# Fitting a nanobody to a YgiT-type zinc finger protein

A tryptophan on a helix is the landmark of this binding site, which also takes in a neighbouring strand and loops. The target is a YgiT-type zinc finger domain-containing protein from Chloroflexota, possibly just one domain of it, and the binder is a nanobody.

Target sequence: MKCDTCGGNLANKEVTYRIELDGRLIVVENVPARVSSQCGETYFSGPTVERIQKTAWDQQAPSRIIETAVFDFANT

Starting nanobody: QVQLQESGGGLVQAGGSLRLSCAASGNTDHIDSTGWYRQAPGKEREFVAGINSRSTYYADSVKGRFTISRDNAKNTVYLQMNSLKPEDTAVYYCAALDTYDRRSYWGQGTQVTVSS

Modelled complex:
């Protein structure tokens, strides 16, 4: 299978997916993806995208909480 | 990039119904999931309902009373709210997920007031 962006080969791997919602960063680990070995473009199947969206909406209890630093550019 | 505009809010008697609309415009090519949040005075914003290409999701407090639906031709998502209760009084916001750019977009909100 070839990358639509660069024509390189796609490899199956698990990736970390991050999406911002309501001022929160939602992190989904071990997401199955196809990743271009050449350019790094990442592709998800339809079912995988649906599970990401469900996770973002349902506000289900997370496996763990991580802390991340947030900086205001005006104060840097 | 993406603008969301809510409409359909207003004043309604308890037991009544309202239908909210969320119209999306701008660069909507990557918007494939939309949802509703609400915020009552003095409370935190809370999830109400969401829809993607195949599934719908509801907060427990609205299951059986609210129905989310989508008209892709109009880039519009609807929230049908039936059997309204005073505790449903809130500003309702629609939100859209852009799973490709990994961010969300938000409307400015529409007021729903349910009188007893």
């Amino acid at each position: 299978m070839k990358c639509d962006t660069c024509g390189g080969n796609l490899a199956n791997k698990e990736v970390t997916y991050r999406i911002e919602l309501d001022g929160r960063l939602i992190v989904v680990e071990n997401v199955p993806a196809r990743v271009s070995s050449q350019c790094g473009e990442t592709y998800f199947s339809g079912p995988t995208v649906e599970r990401i969206q469900k996770t973002a909406w349902d506000q289900q209890a997370p496996s763990r909480i991580i802390e991340t630093a947030v900086f205001d550019f005006a104060n840097t | 990039q993406v603008q969301l505009q809510e409409s359909g809010g207003g004043l309604v008697q308890a037991g009544g119904s309202l239908r909210l609309s969320c119209a999306a415009s701008g660069n909507t090519d990557h918007i494939d999931s939309t949802g509703w949040y609400r915020q009552a005075p003095g409370k935190e914003r809370e999830f109400v309902a969401g829809i993607n290409s195949r599934s719908t999701y509801y907060a427990d407090s609205v299951k059986g009373r609210f129905t989310i639906s989508r008209d892709n031709a109009k880039n519009t998502v609807y929230l049908q709210m039936n059997s309204l209760k005073p505790e449903d009084t809130a500003v309702y916001y629609c939100a859209a997920l852009d799973t490709y750019d990994r961010r969300s977009y938000w409307g400015q909100g529409t007021q729903v007031t349910v009188s007893s």

All structures and binding effects here are computed predictions, not measurements. Residues are numbered sequentially along each chain, without an antibody numbering scheme. Substitutions are always in the binder, and each variant is built on the best design so far and compared with it.

## 1. G35L + I51L + S104Y

Binder G35 in CDR1 grazes the landmark, target W57, while I51 has no steady contact. S104 in CDR3 hydrogen-bonds to target E20 and packs against L21. True or false: this variant costs the binder some binding.

True, predicted binding falls sharply, and no reliable complex emerges. Larger side chains at 35 and 104 may crowd a close fit.

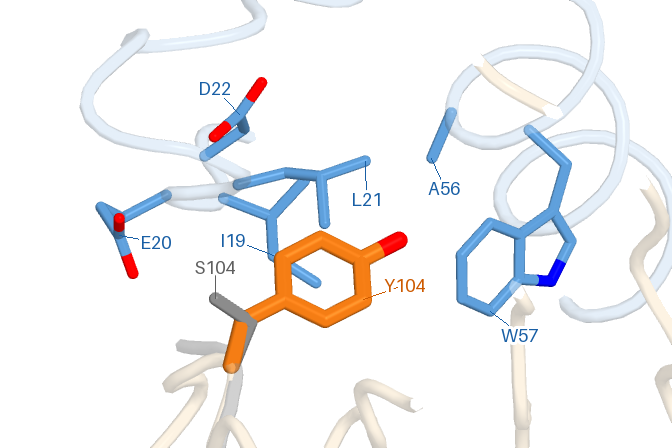
S104Y overlaid on the earlier pose near target E20 and L21, with the old side chain gray, the new one orange and the target blue. Throughout, dashed lines are the polar contacts of just the one model drawn; the text follows the consensus of the predictions, so the two can differ.

## 2. D32I + T34Q + Y57R + L97P

Binder D32 hydrogen-bonds to target Q53, and T34 brushes target W57. Binder Y57 rests on target K54 and W57, and L97 on target I19, Q53 and W57. Is this an improvement or a regression?

A large predicted regression, with the binder's placement uncertain. Arginine may be repelled by target K54, and proline could distort CDR3.

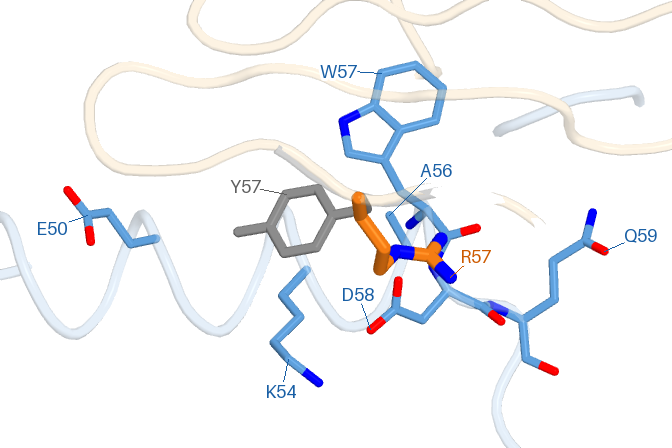
Y57R overlaid on the earlier pose, with target K54 and W57.

## 3. N52T + S55R + Y100N + R102F

Binder N52 hydrogen-bonds to target Q53, S55 skims target E50, and Y100 hydrogen-bonds to target E41. R102 lies along target Y17, R18 and I19, pairing backbones with E20. Would this variant mature affinity?

No, predicted affinity erodes badly, leaving no dependable pose. The shorter side chains at 52 and 100 may miss their hydrogen-bond partners.

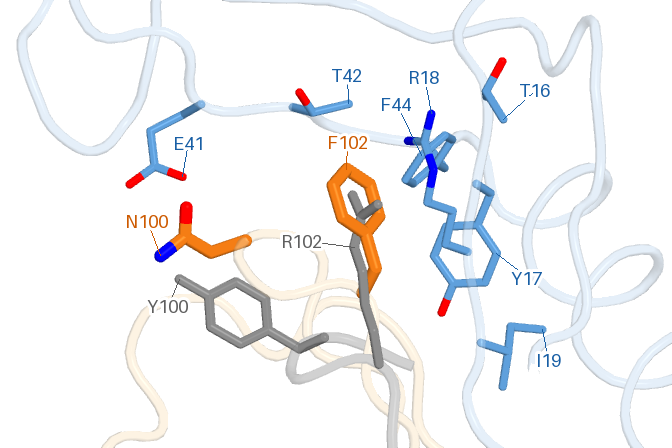
R102F and Y100N, with target Y17, R18, I19 and E41.

## 4. R54K + L97H + S104W

Binder R54 in CDR2 forms a salt bridge with target E50. L97 packs against target I19, Q53 and W57, and S104 bonds to target E20. Does this variant disrupt association?

Yes, severely in the prediction, which finds no settled arrangement. Lysine keeps the charge, so likelier culprits are a polar histidine on a greasy surface and a bulky tryptophan against the strand.

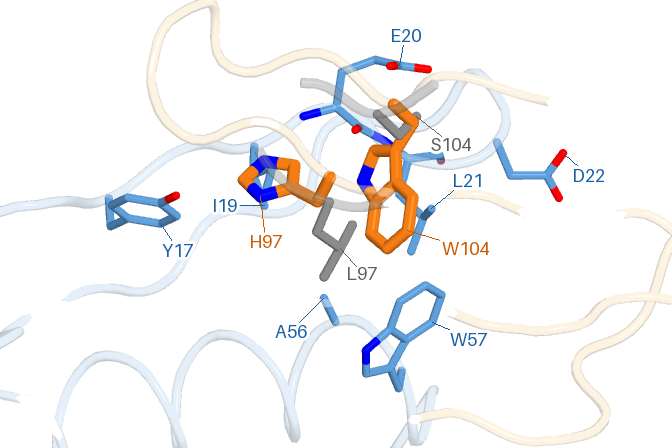
S104W and L97H overlaid on the earlier pose, with target I19, E20, L21 and W57.

## 5. D32L + S55G

Binder D32 hydrogen-bonds to target Q53, while S55 only just reaches target E50. Is this pair an upgrade for binding?

No, it is a steep predicted downgrade, without a trustworthy pose. Leucine's side chain cannot hydrogen-bond, and glycine may loosen CDR2. Either could be responsible.

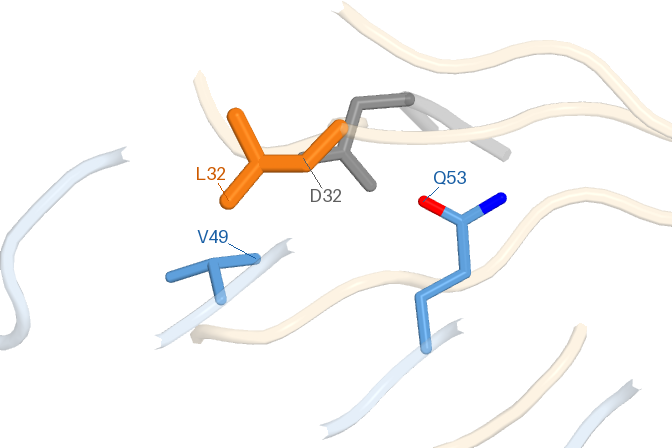
D32L, with target V49 and Q53.

## 6. T34L + S104F

Binder T34 lightly touches target W57, and S104 sits against target E20 and L21. Is this variant worse at binding?

Yes, it is predicted to be far worse, and docking is uncertain. Every aromatic tried at 104 has accompanied a collapse, suggesting little room there, though none comes alone.

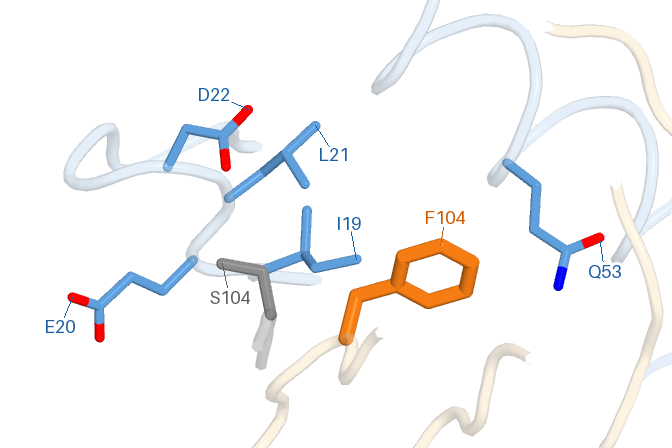
S104F, with target I19, E20, L21 and D22.

## 7. R54D + Y57N

Binder R54 pairs with target E50, and the ring of binder Y57 covers target K54 and W57. True or false: these substitutions sacrifice binding.

True, the predicted loss is large, and no convincing complex forms. Aspartate would put like charges together, while asparagine offers much less packing surface than a ring.

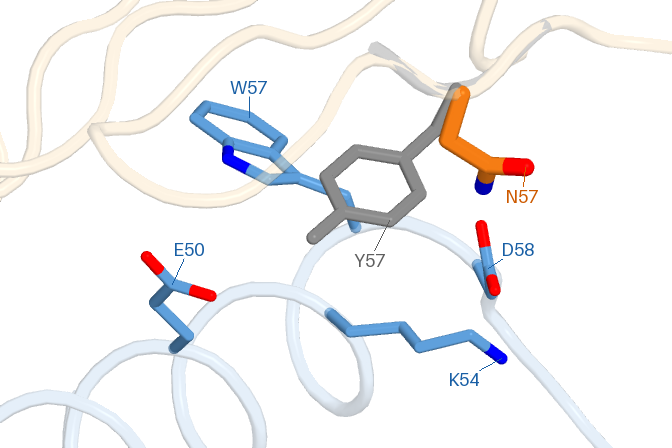
Y57N overlaid on the earlier pose, with target E50, K54 and W57.

## 8. Y57F + D101N

Binder Y57 packs against target K54 and W57, whereas D101 in CDR3 has no lasting target contact. Does this pair bring an improvement or a regression?

A predicted improvement, and both substitutions are carried forward. F57 keeps the same packing, so the hydroxyl appears dispensable, and N101 still has no steady partner.

Elsewhere, binder T99 gains packing on target Y17 and V49, and R45 on target D22. Binder Y37 loses its hydrogen bond to target Q59, while N52 and R102 give up some packing. These shifts do not reveal which substitution helps.

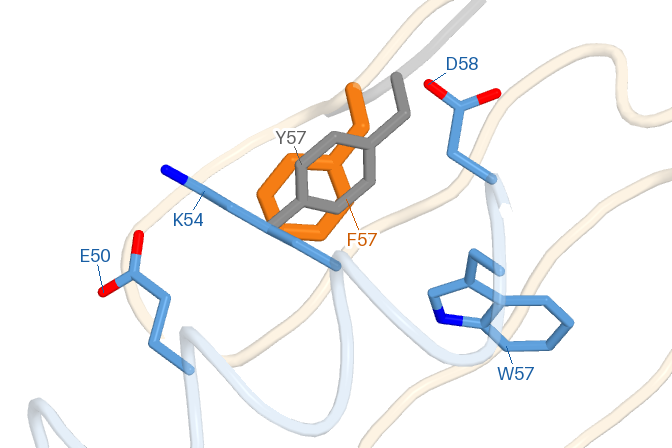
Y57F, with target E50, K54, W57 and D58.

## 9. A96S + L97A

Binder A96 is at the fringe of target W57, and L97 presses on target Q53 and W57. Is this an affinity-maturing change?

No, computed affinity drops steeply and the pose becomes unreliable. Trimming leucine to alanine probably leaves a hollow beside the tryptophan, though serine may contribute.

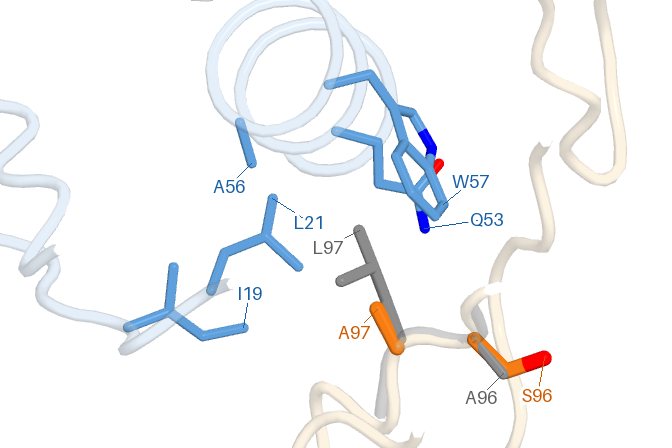
L97A and A96S overlaid on the earlier pose, with target I19, Q53 and W57.

## 10. D32L + L97S + D98G + T99L

Binder D32 bonds to target Q53, L97 packs on target Q53 and W57, and D98 grazes target Y17. T99 touches target Y17 and V49 and hydrogen-bonds to Y17 and Q53. Is association disrupted?

Yes, it is predicted to suffer greatly, with no clear binding mode. Lost polar contacts at 32 and lost packing at 97 could both matter, so this says little about 99.

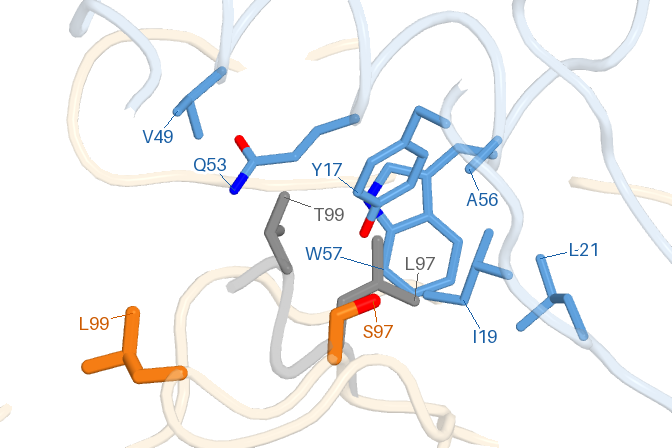
T99L and L97S overlaid on the earlier pose, with target Y17, V49, Q53 and W57.

## 11. F57Y + T99G

Binder F57 lies on target K54 and W57, while T99 bridges target Y17 on the strand and V49 and Q53 on the helix. Is this an upgrade?

No, it is a major predicted downgrade, lacking a credible pose. Tyrosine at 57 is compatible with the starting complex, so suspicion falls on glycine, which removes the bridging side chain.

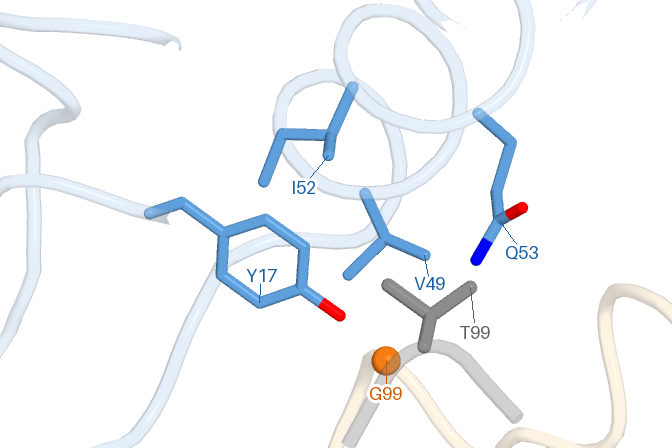
T99G, with target Y17, V49, I52 and Q53.

## 12. N52H + A95I + A96M

Binder N52 hydrogen-bonds to target Q53. A95 packs against target W57, which A96 only brushes. Does this variant bind less well?

Yes, far less well in the prediction, which cannot place it securely. All three side chains grow, perhaps by more than the space around the helix allows.

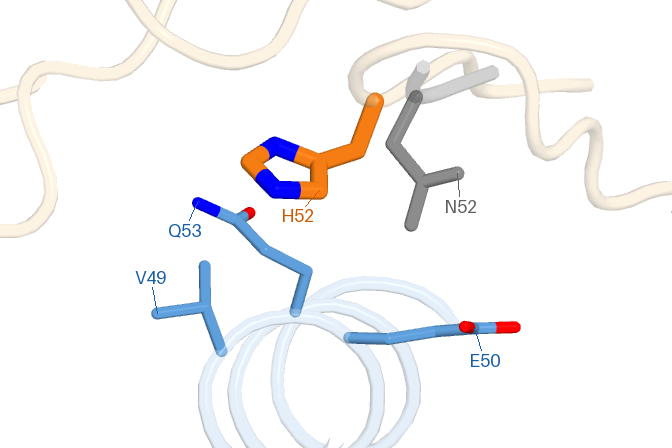
N52H, with target V49, E50 and Q53.

## 13. S33T + G35W + N52S + F57E

Binder S33 packs on target Q53 and hydrogen-bonds to target W57, which G35 grazes. N52 bonds to target Q53, and F57 covers target K54 and W57. True or false: binding is lost here.

True, predicted binding declines heavily, with no firm pose. Tryptophan at 35 may collide with the target's own, while glutamate removes the ring at binder position 57.

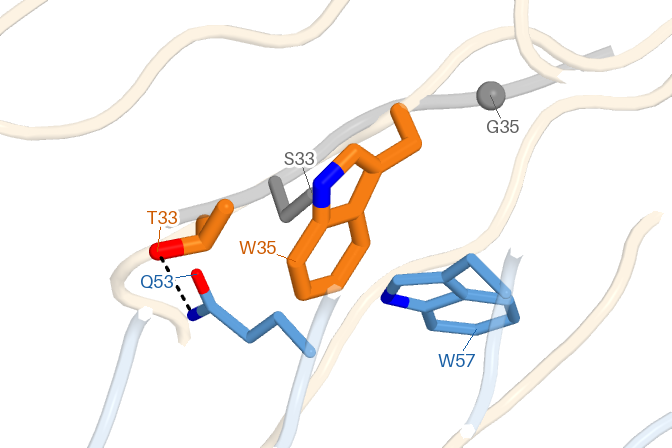
S33T and G35W, with target Q53 and W57.

## 14. S33A + T34S + Y100V + S104R

Binder S33 hydrogen-bonds to target W57, and T34 skims it. Y100 bonds to target E41, and S104 to the backbone of target E20. Is this an improvement or a regression?

A marked predicted regression, leaving the complex ill defined. Hydrogen-bonding groups vanish at 33 and 100, and arginine may be too large for 104 despite the acidic target residues nearby.

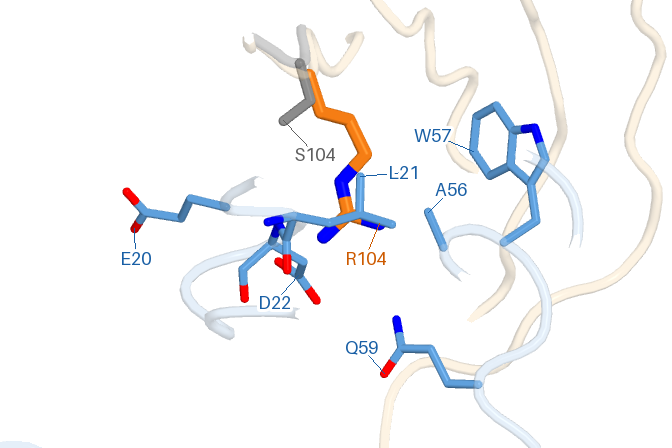
S104R overlaid on the earlier pose, with target E20, L21 and D22.

## 15. D32N + T99M + N101E

Binder D32 hydrogen-bonds to target Q53, T99 spans target Y17, V49 and Q53, and N101 has no steady partner. Would this variant mature affinity?

Yes, predicted affinity improves, and all three substitutions are kept. N32 still bonds to target Q53, and E101 makes no lasting contact. M99 gives up threonine's hydrogen bond to target Q53 but keeps the backbone bond to Y17, packing against Y17, V49, I52 and Q53.

Binder L97 regains target I19, and R102 and S104 pair backbones with target E20, while S33 and N52 lose some helix contact. Flexible methionine plausibly fills the groove between strand and helix, though its effect is not isolated.

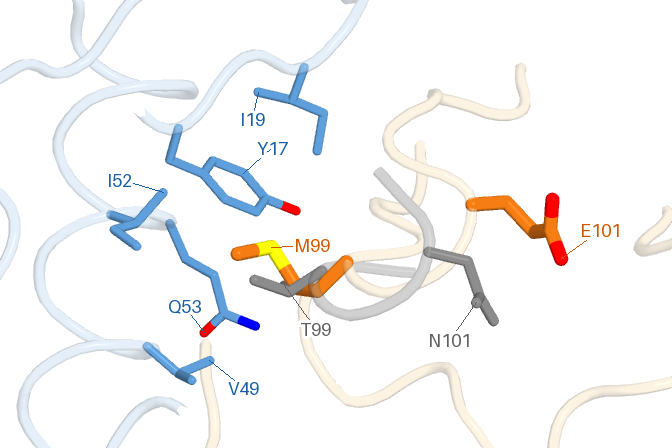
T99M and N101E, with target Y17, V49, I52 and Q53.

## 16. T34I + F57V + D98F + R102Y

Binder T34 brushes target W57, and D98 brushes target I19. F57 packs on target K54 and W57, and R102 runs along target Y17 to E20. Does this variant disrupt association?

Yes, the predicted disruption is severe, and the pose is unresolved. Valine probably covers less of the helix, and rigid rings may fit poorly beside the strand.

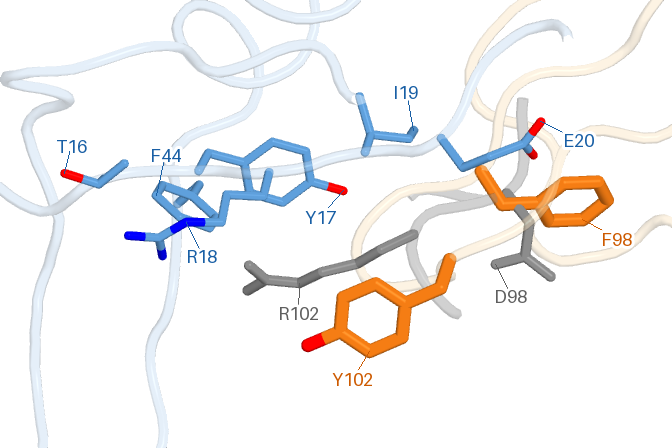
R102Y and D98F overlaid on the earlier pose, with target Y17, R18, I19 and E20.

## 17. S53Y + A96D + L97W + S104F

Binder S53 and A96 lightly touch target E50 and W57, respectively. L97 nestles against target I19, Q53 and W57, and S104 bonds to target E20 and the backbone of D22. Is this an upgrade?

No, it is a large predicted downgrade, with no believable complex. Large rings at 97 and 104 may hold the partners apart, and aspartate at 96 could bury a charge.

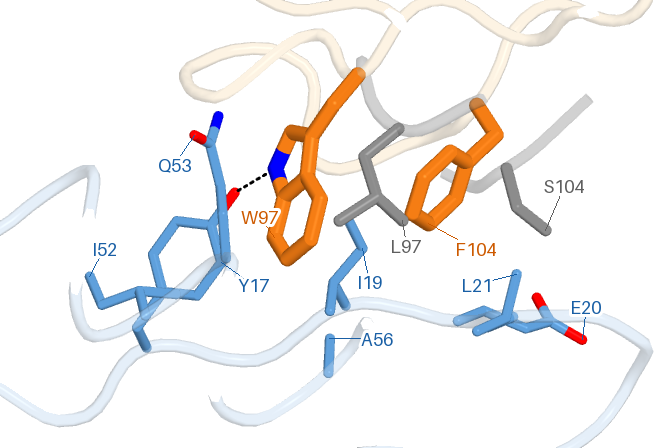
L97W and S104F, with target I19, E20, L21 and Q53.

## 18. T28I + T34Y + A95T + R102Q

Binder T28 has no steady contact, T34 grazes target W57, and A95 packs against it. R102 lies on target Y17, R18 and I19 and pairs backbones with E20. Is this variant worse at binding?

No, it is predicted to be better, and all four substitutions stay. Q102 gives up packing on target R18 and I19 but hydrogen-bonds to the R18 backbone, keeping its Y17 and E20 contacts. I28, Y34 and T95 touch the target much as their predecessors do.

In the framework, binder Y37 shifts from target W57 to D22, and F47 gains target Q59. Glutamine may help by removing a positive charge beside target R18, but the credit cannot be divided.

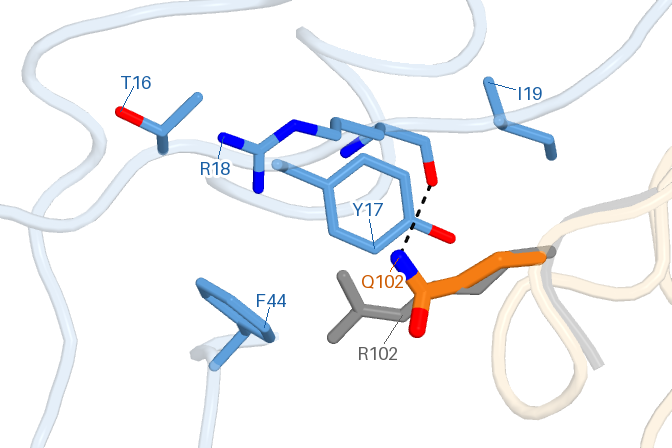
R102Q, with target Y17, R18 and I19.

## What the predictions favor

Variant 18 is the best design overall, with a confidently modelled interface and far better predicted binding than the start. It carries T28I + D32N + T34Y + Y57F + A95T + T99M + D101E + R102Q.

Final nanobody: QVQLQESGGGLVQAGGSLRLSCAASGNIDHINSYGWYRQAPGKEREFVAGINSRSTFYADSVKGRFTISRDNAKNTVYLQMNSLKPEDTAVYYCTALDMYEQRSYWGQGTQVTVSS

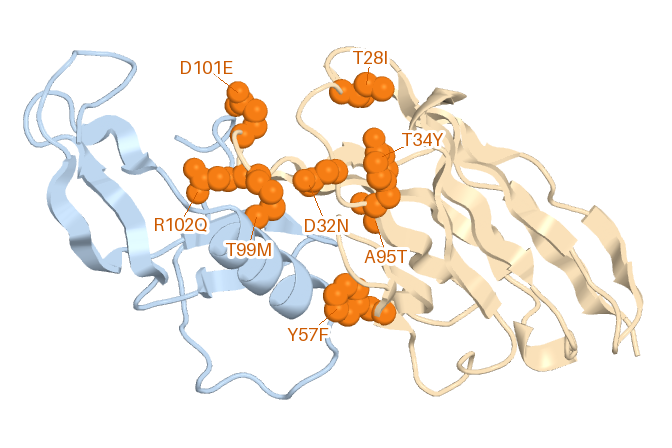
The final complex, with the target pale blue, the binder pale orange and side chains that differ from the start as orange spheres.

On the helix, the predictions favor surrounding target W57 with binder F47, an aromatic at 57, leucine at 97 and small residues at 33 and 95. Target Q53 suits polar partners such as binder N32 and N52, and target E50 pairs with binder R54. Methionine at binder position 99 reaches the hydrophobic groove between helix and strand.

Along the strand, they favor backbone pairing with target E20, through glutamine at binder position 102 and serine at 104. Framework R45 supplies a salt bridge to target D22, and W106 packs on target L21 and D22.

The changes to avoid appear to be bulk at binder positions 35 and 104, rings at 102, hydrophobic residues at 32, an acid at 54, losing the ring at 57 and replacing L97. Each occurs only alongside other substitutions, so these cautions remain inferences.